Student: What chemical problem does a binder face on this bacterial HPt domain-containing protein?

Tutor: The site is a long helical surface where leucines, valines and isoleucines lie among charged and polar side chains. A minibinder has to cover the greasy parts without stranding polar groups away from water or a partner. Every structure and effect here comes from prediction, with no binding measured.

Student: The target sequence is: MESTELAQLFDEQTQNVSHDVEEVRKQIHEHAHRVSKHALTGSRLACGVDFLKSSQINLDQKLNQLSEKLEKIKSHLASYRA

The starting binder, with two helices along the site, is: MALKKLDDIIKTIEKLIEIWKKVLDELEEESKKSSKNPRSTTEHLTSYIGSMMYSDFWKRQLKVNIEKLEYIDDTLKEIRKEAKIIRA

Predicted structure:
Amino acid sequence: MESTELAQLFDEQTQNVSHDVEEVRKQIHEHAHRVSKHALTGSRLACGVDFLKSSQINLDQKLNQLSEKLEKIKSHLASYRA
Amino acid sequence: MALKKLDDIIKTIEKLIEIWKKVLDELEEESKKSSKNPRSTTEHLTSYIGSMMYSDFWKRQLKVNIEKLEYIDDTLKEIRKEAKIIRA
């Protein structure tokens, strides 16, 4: 793979990762806001706790997917060095 | 360009780690307050919510997420290092 093709591939993967990180950032900020609201007031409903649980599971899944994507990028770059 | 964006991504991940640790600390503090001084139905419900937040499931998931973010941060830094070597 020539240097220009490697640079284009790396840029494309970096943009893809940036998009995933932005989605994670939005979820963490929204989740943090809701948790703080629940923690600071005593007028919470049980369905609010169920929503927090579902949001946490979704965030965990996105983190797993991001980690897998990054490992593939790392392995690809390492193969060029070898 | 890609290396600059990668630096921005790393900075964002490190901010998210700090935010998530703060959230965990806040949940732990609120759970302590709720279990110490129940006075009403609202306080009982708040104690129940605090107990769910303190359950093995919640505790494990929050800590695992922080560990995964830290792993992602480390992996991003390794990718940045490799990308700089290839560019050299």

What happens with I49E, M53I, L69F and L76Q together?

Tutor: The binder's I49 and M53 have no steady contact, while its L69 and L76 touch target L63 and L70 respectively. This mutant is a far poorer predicted binder than the start and has no reliable pose. Lost hydrophobic packing or crowding could be responsible, but no single substitution can be blamed.

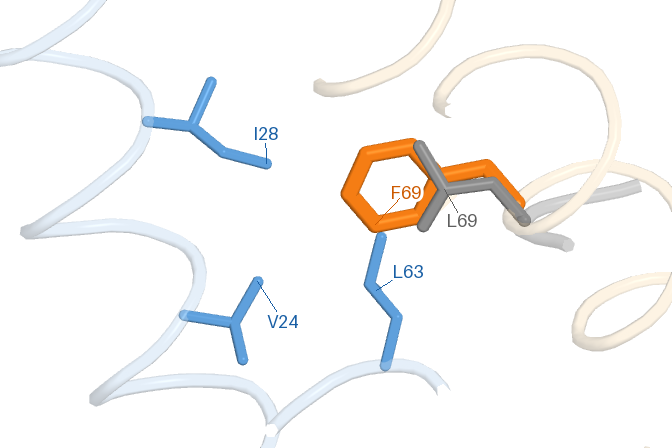
L69F near target V24, I28 and L63, with the old side chain gray, the new one orange and target residues blue. The close-ups each come from a single predicted structure, whose polar contacts are dashed; only those that persist from model to model count as bonds in the text.

Student: And L76K alone, at the leucine resting on target L70?

Tutor: It is predicted to be severely damaging, and the binder cannot be placed with confidence. Burying a charge against a leucine probably costs too much. The starting design remains the running best.

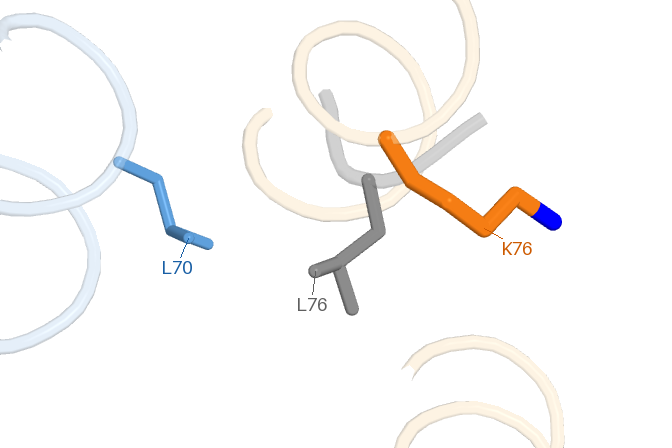
L76K beside target L70, with the mutant laid onto the earlier design's pose.

Student: Binder K5 lies against target T14, Q15 and S18. What does K5R do?

Tutor: The mutant is predicted to bind more tightly and becomes the running best. Arginine keeps those contacts, adds a salt bridge to target D11, and hydrogen bonds to the D11 backbone and to T14. Its guanidinium group can serve several partners at once, which likely explains the gain.

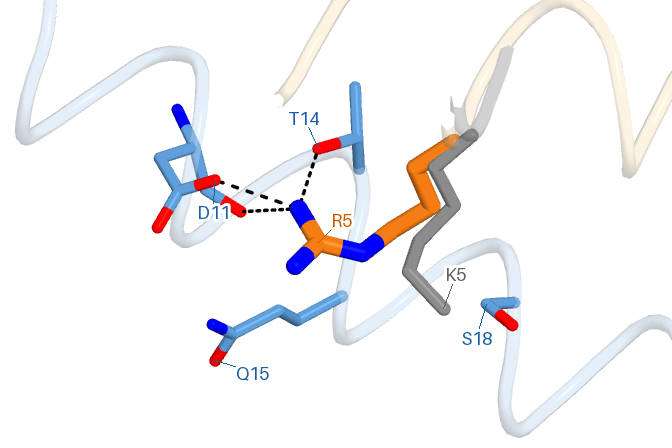
K5R with target D11, T14, Q15 and S18.

Student: Next door, binder L6 only grazes target F10. How about L6M?

Tutor: That is inferior by the score, so leucine stays. Methionine packs on target F10 and T14, but the binder's R5 loses both new hydrogen bonds. The added packing may come at its neighbor's expense.

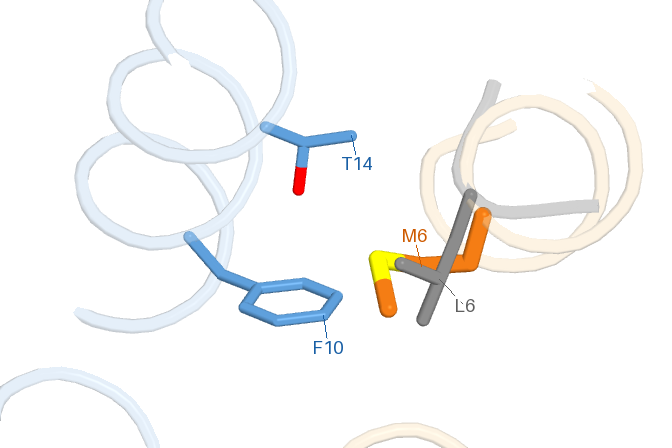
L6M with target F10 and T14.

Student: What about I72V, where the isoleucine touches target L66, S67 and L70?

Tutor: Weaker binding is predicted, and I72 stays. Valine still meets both leucines but loses S67, suggesting that one carbon fewer leaves this patch underfilled.

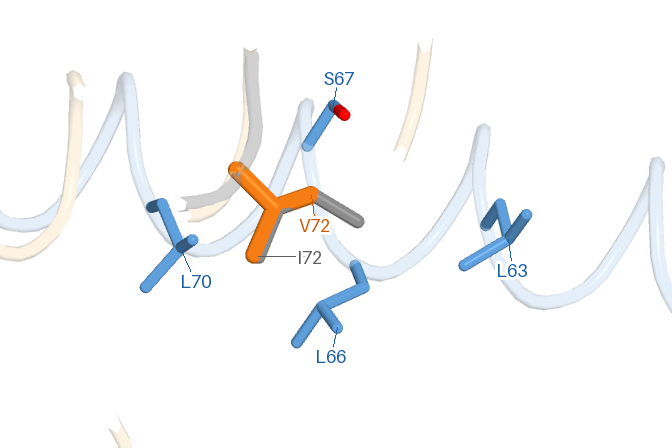
I72V with target L63, L66, S67 and L70.

Student: Binder W20 sits against target I28, H31, A32 and L59. What comes of W20Y?

Tutor: It is a better predicted binder and takes over as the running best. Tyrosine gives up L59, keeps the other three and hydrogen bonds to H31. A ring with a hydroxyl seems to suit this partly polar spot, although contacts shift elsewhere too, with binder I72 reaching target L63.

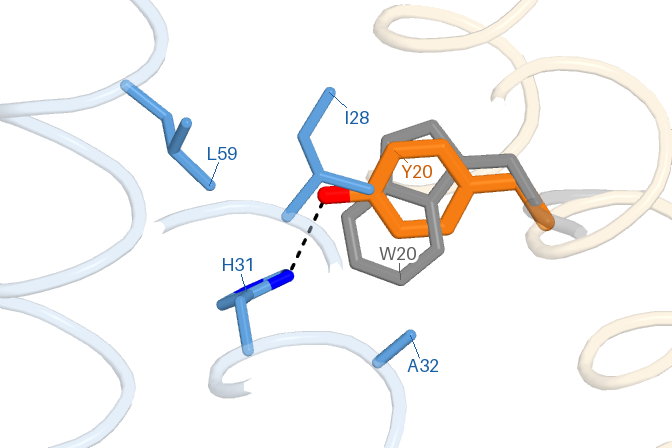
W20Y with target I28, H31, A32 and L59.

Student: Binder F57 has no steady partner. Does F57Y matter?

Tutor: It is predicted to be tolerated, with no gain, and is not kept. The tyrosine only brushes target K53, probably too lightly to count.

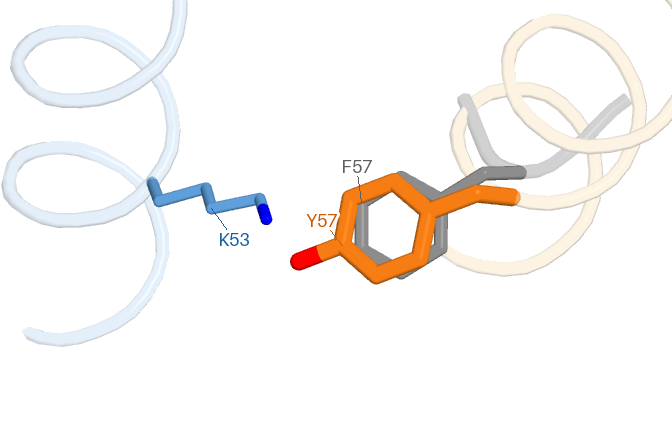
F57Y near target K53.

Student: And V23L, at the valine against target A32, V35 and S36?

Tutor: The two designs are about level by the score, so valine stays. Leucine covers the same residues, while binder E26 loses its hydrogen bond to target S36. The extra bulk apparently buys nothing.

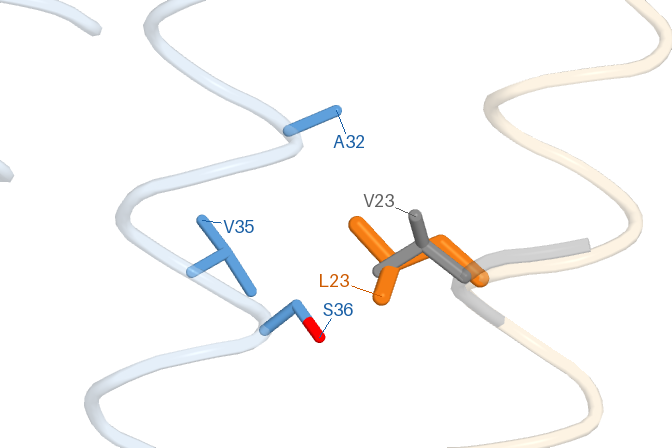
V23L with target A32, V35 and S36.

Student: Back at the binder's contact with target L70, what does L76V do?

Tutor: Predicted binding hardly changes, and L76 is retained. Valine still packs on L70. Set beside the lysine result, this suggests that being nonpolar matters more here than exact size.

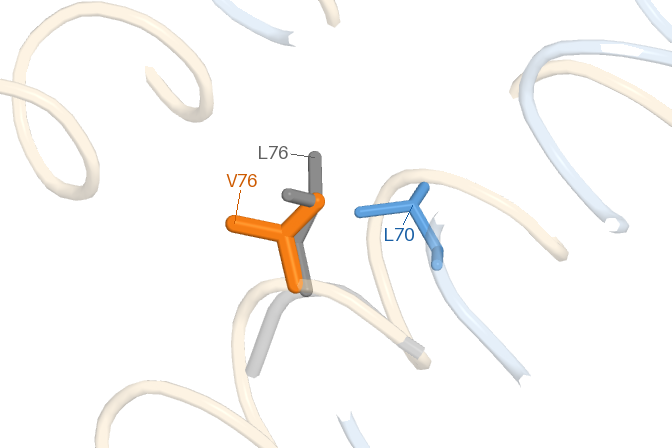
L76V beside target L70.

Student: Binder E30 just skims target L40. How does E30K fare?

Tutor: It is predicted to be neutral and is left out. Lysine packs on target A39 and L40 and hydrogen bonds to their backbone. Such bonds at an exposed edge may merely replace bonds to water.

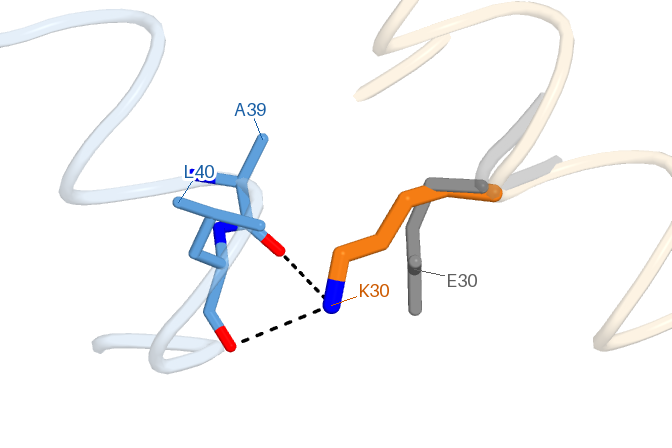
E30K with target A39 and L40.

Student: In the running best, binder L69 touches target I28. What about L69D?

Tutor: The mutant is predicted to bind far more weakly and is discarded. No dependable pose emerges. Aspartate likely removes hydrophobic packing and puts a charge where water can scarcely reach it.

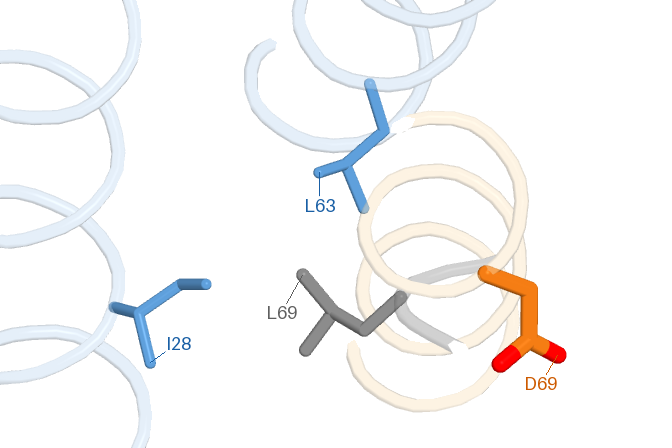
L69D near target I28 and L63, with the mutant laid onto the earlier design's pose.

Student: What if I9N, F57Y, E82I and R87F come together?

Tutor: Binder I9 touches target V17, S18 and V21, and E82 touches L77 and forms a salt bridge with R81. The binder's F57 and R87 lack steady contacts. The combination is predicted to be advantageous, and all four enter the running best.

N9 hydrogen bonds to target S18 and keeps V21 but loses V17, while Y57 grazes K53. I82 trades the salt bridge for packing on target A78, keeping L77. F87 settles against target L6, A7, F10 and L77. Covering that hydrophobic patch is a plausible source of the gain, but nothing isolates it.

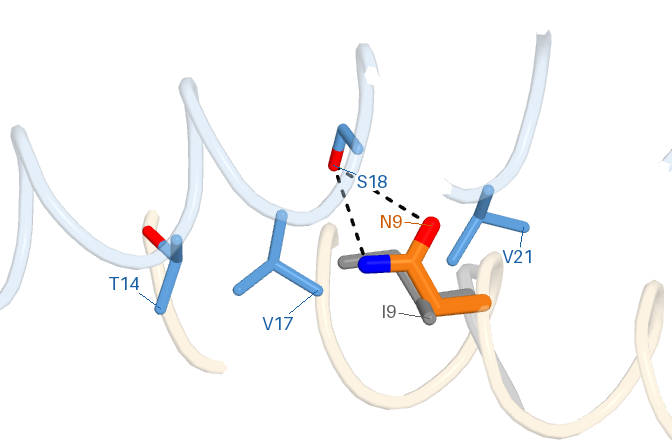
I9N with target T14, V17, S18 and V21.

Student: Binder V23 now touches target A32 and S36. What does V23L do in this setting?

Tutor: Again it is predicted to be tolerated without benefit, and valine stays. Leucine adds target V35, but binder E26 once more loses its bond to S36, so the two effects may cancel.

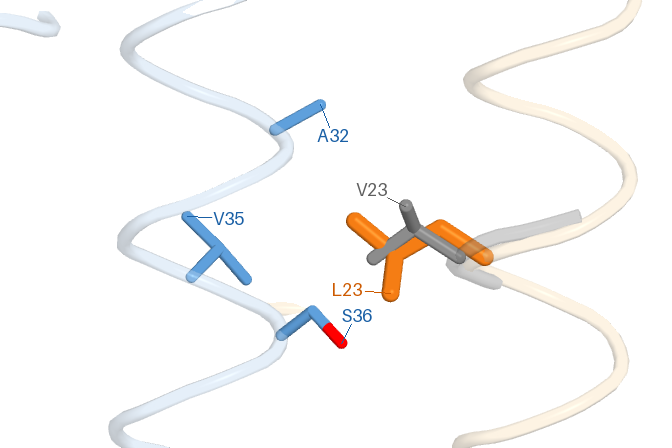
V23L with target A32, V35 and S36.

Student: How about N9V, I19L, E30V and I82F as a set?

Tutor: Beforehand, N9 bonds to target S18 and touches V21, I19 meets H29, E30 skims L40, and I82 covers L77 and A78. The mutant is about as good a predicted binder, and none of it is carried forward. V9 keeps the packing without the hydrogen bond, L19 adds target A32, V30 grazes A39 and L40, and F82 adds K74 and R81. Meanwhile binder L6 loses target F10 and T14, so gains and losses may balance.

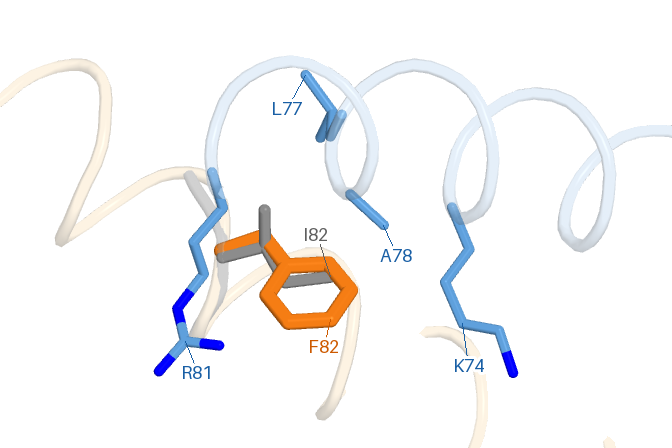
I82F with target K74, L77, A78 and R81.

Student: And N9Q, W58L, Q61G and I82E?

Tutor: N9 and I82 start from those same contacts, with W58 on target V35, L52 and Q56, and Q61 also on Q56. By the score it is roughly a tie, leaving the running best unchanged. Q9 bonds to target S18 and the T14 backbone, L58 swaps Q56 for H38, G61 nearly loses Q56, and E82 restores the R81 salt bridge. These positions seem adaptable, though the substitutions could mask one another.

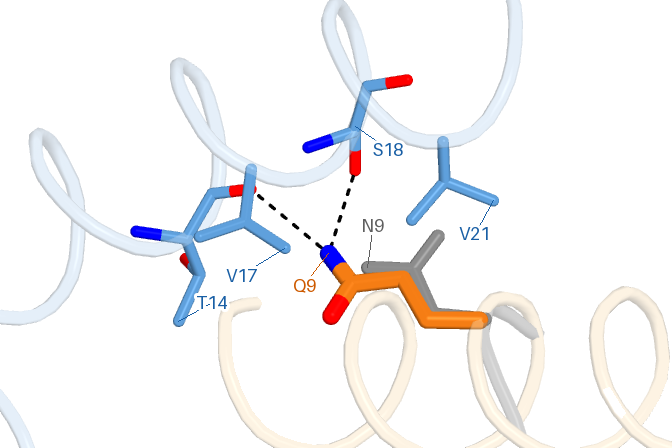
N9Q with target T14, V17, S18 and V21.

Student: Binder S51 makes no lasting contact. What does S51D bring?

Tutor: Predicted binding is much the same, so serine stays. Aspartate forms a salt bridge with target R44, but a pair at the rim may barely repay the cost of shedding water.

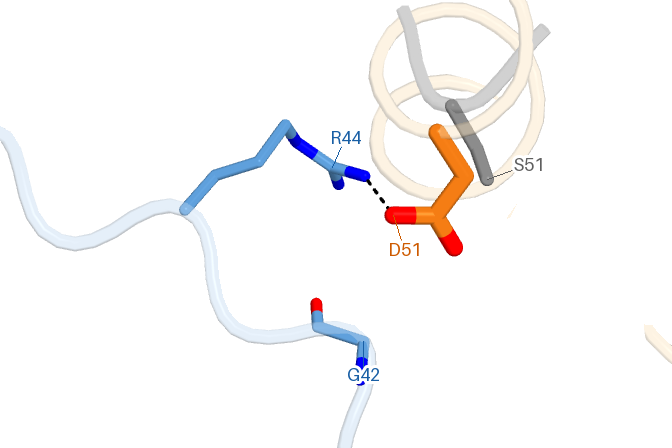
S51D near target G42 and R44.

Student: What about E26Q, where the glutamate hydrogen bonds to target S36?

Tutor: The prediction is that it is tolerated, though it is not adopted. Glutamine makes the bond too, so the charge appears unnecessary.

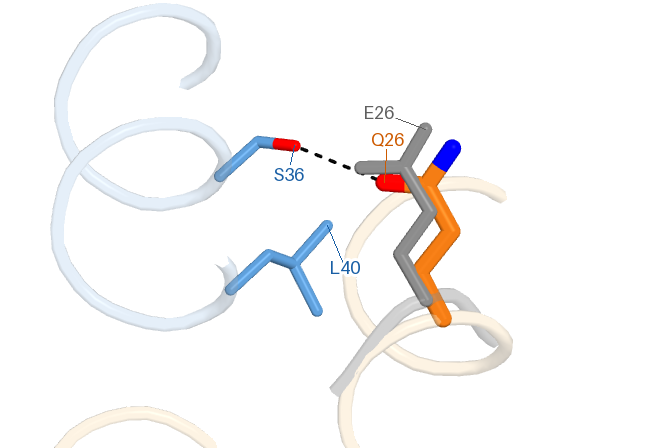
E26Q with target S36 and L40.

Student: Binder I85 leans on target R81. How does I85E compare?

Tutor: It is neither superior nor inferior by the score, and isoleucine stays. Glutamate replaces the packing with a salt bridge. Arginine offers both a carbon stem and a charged tip, and either seems to serve.

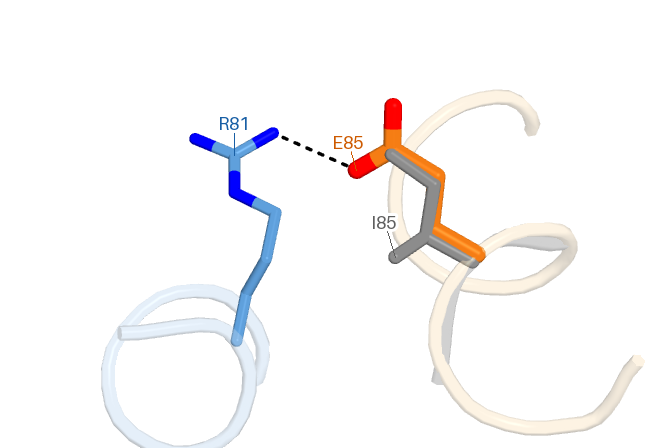
I85E beside target R81.

Student: And Q61G alone, at the glutamine against target Q56?

Tutor: It is predicted to bind about as tightly and is not kept. Glycine scarcely reaches Q56, while binder Y57 and N65 pick up target K53 and L63. The glutamine's contact probably contributes little, or is compensated.

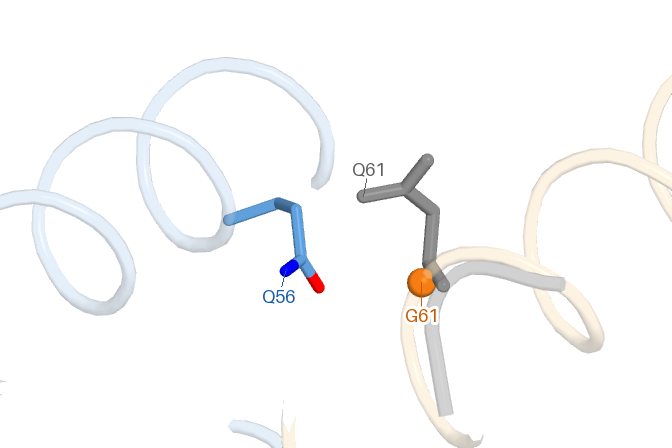
Q61G near target Q56.

Student: Which design comes out best overall?

Tutor: The one carrying K5R, I9N, W20Y, F57Y, E82I and R87F. It is a far better predicted binder than the start, with a confidently modelled interface: MALKRLDDNIKTIEKLIEIYKKVLDELEEESKKSSKNPRSTTEHLTSYIGSMMYSDYWKRQLKVNIEKLEYIDDTLKEIRKIAKIIFA

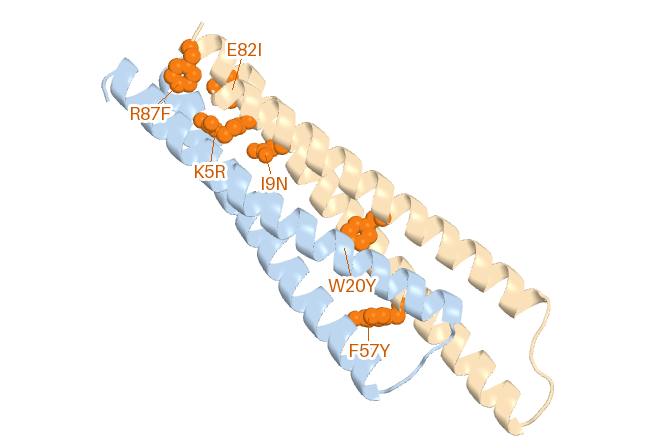
The final complex, with the target pale blue, the binder pale orange and side chains that differ from the start as orange spheres.

Student: So what does this target want from a binder?

Tutor: The predictions favor a nonpolar core on the binder's second helix: leucine at 69 against target I28, isoleucine over valine at 72 against L63, L66 and L70, and leucine or valine at 76 against L70. On the first helix, they favor arginine at 5 for target D11 and T14, and tyrosine at 20, which both packs and bonds to H31. Phenylalanine at 87, over the patch around target F10, looks useful, though its evidence is shared with three other substitutions.

Binder positions 23, 26, 30, 51, 57, 61 and 85 accept the alternatives tried, and extra salt bridges at the rim bring no predicted gain. The predictions argue against methionine at 6, which seems to disturb the neighboring arginine, and most strongly against a charge at 69 or 76.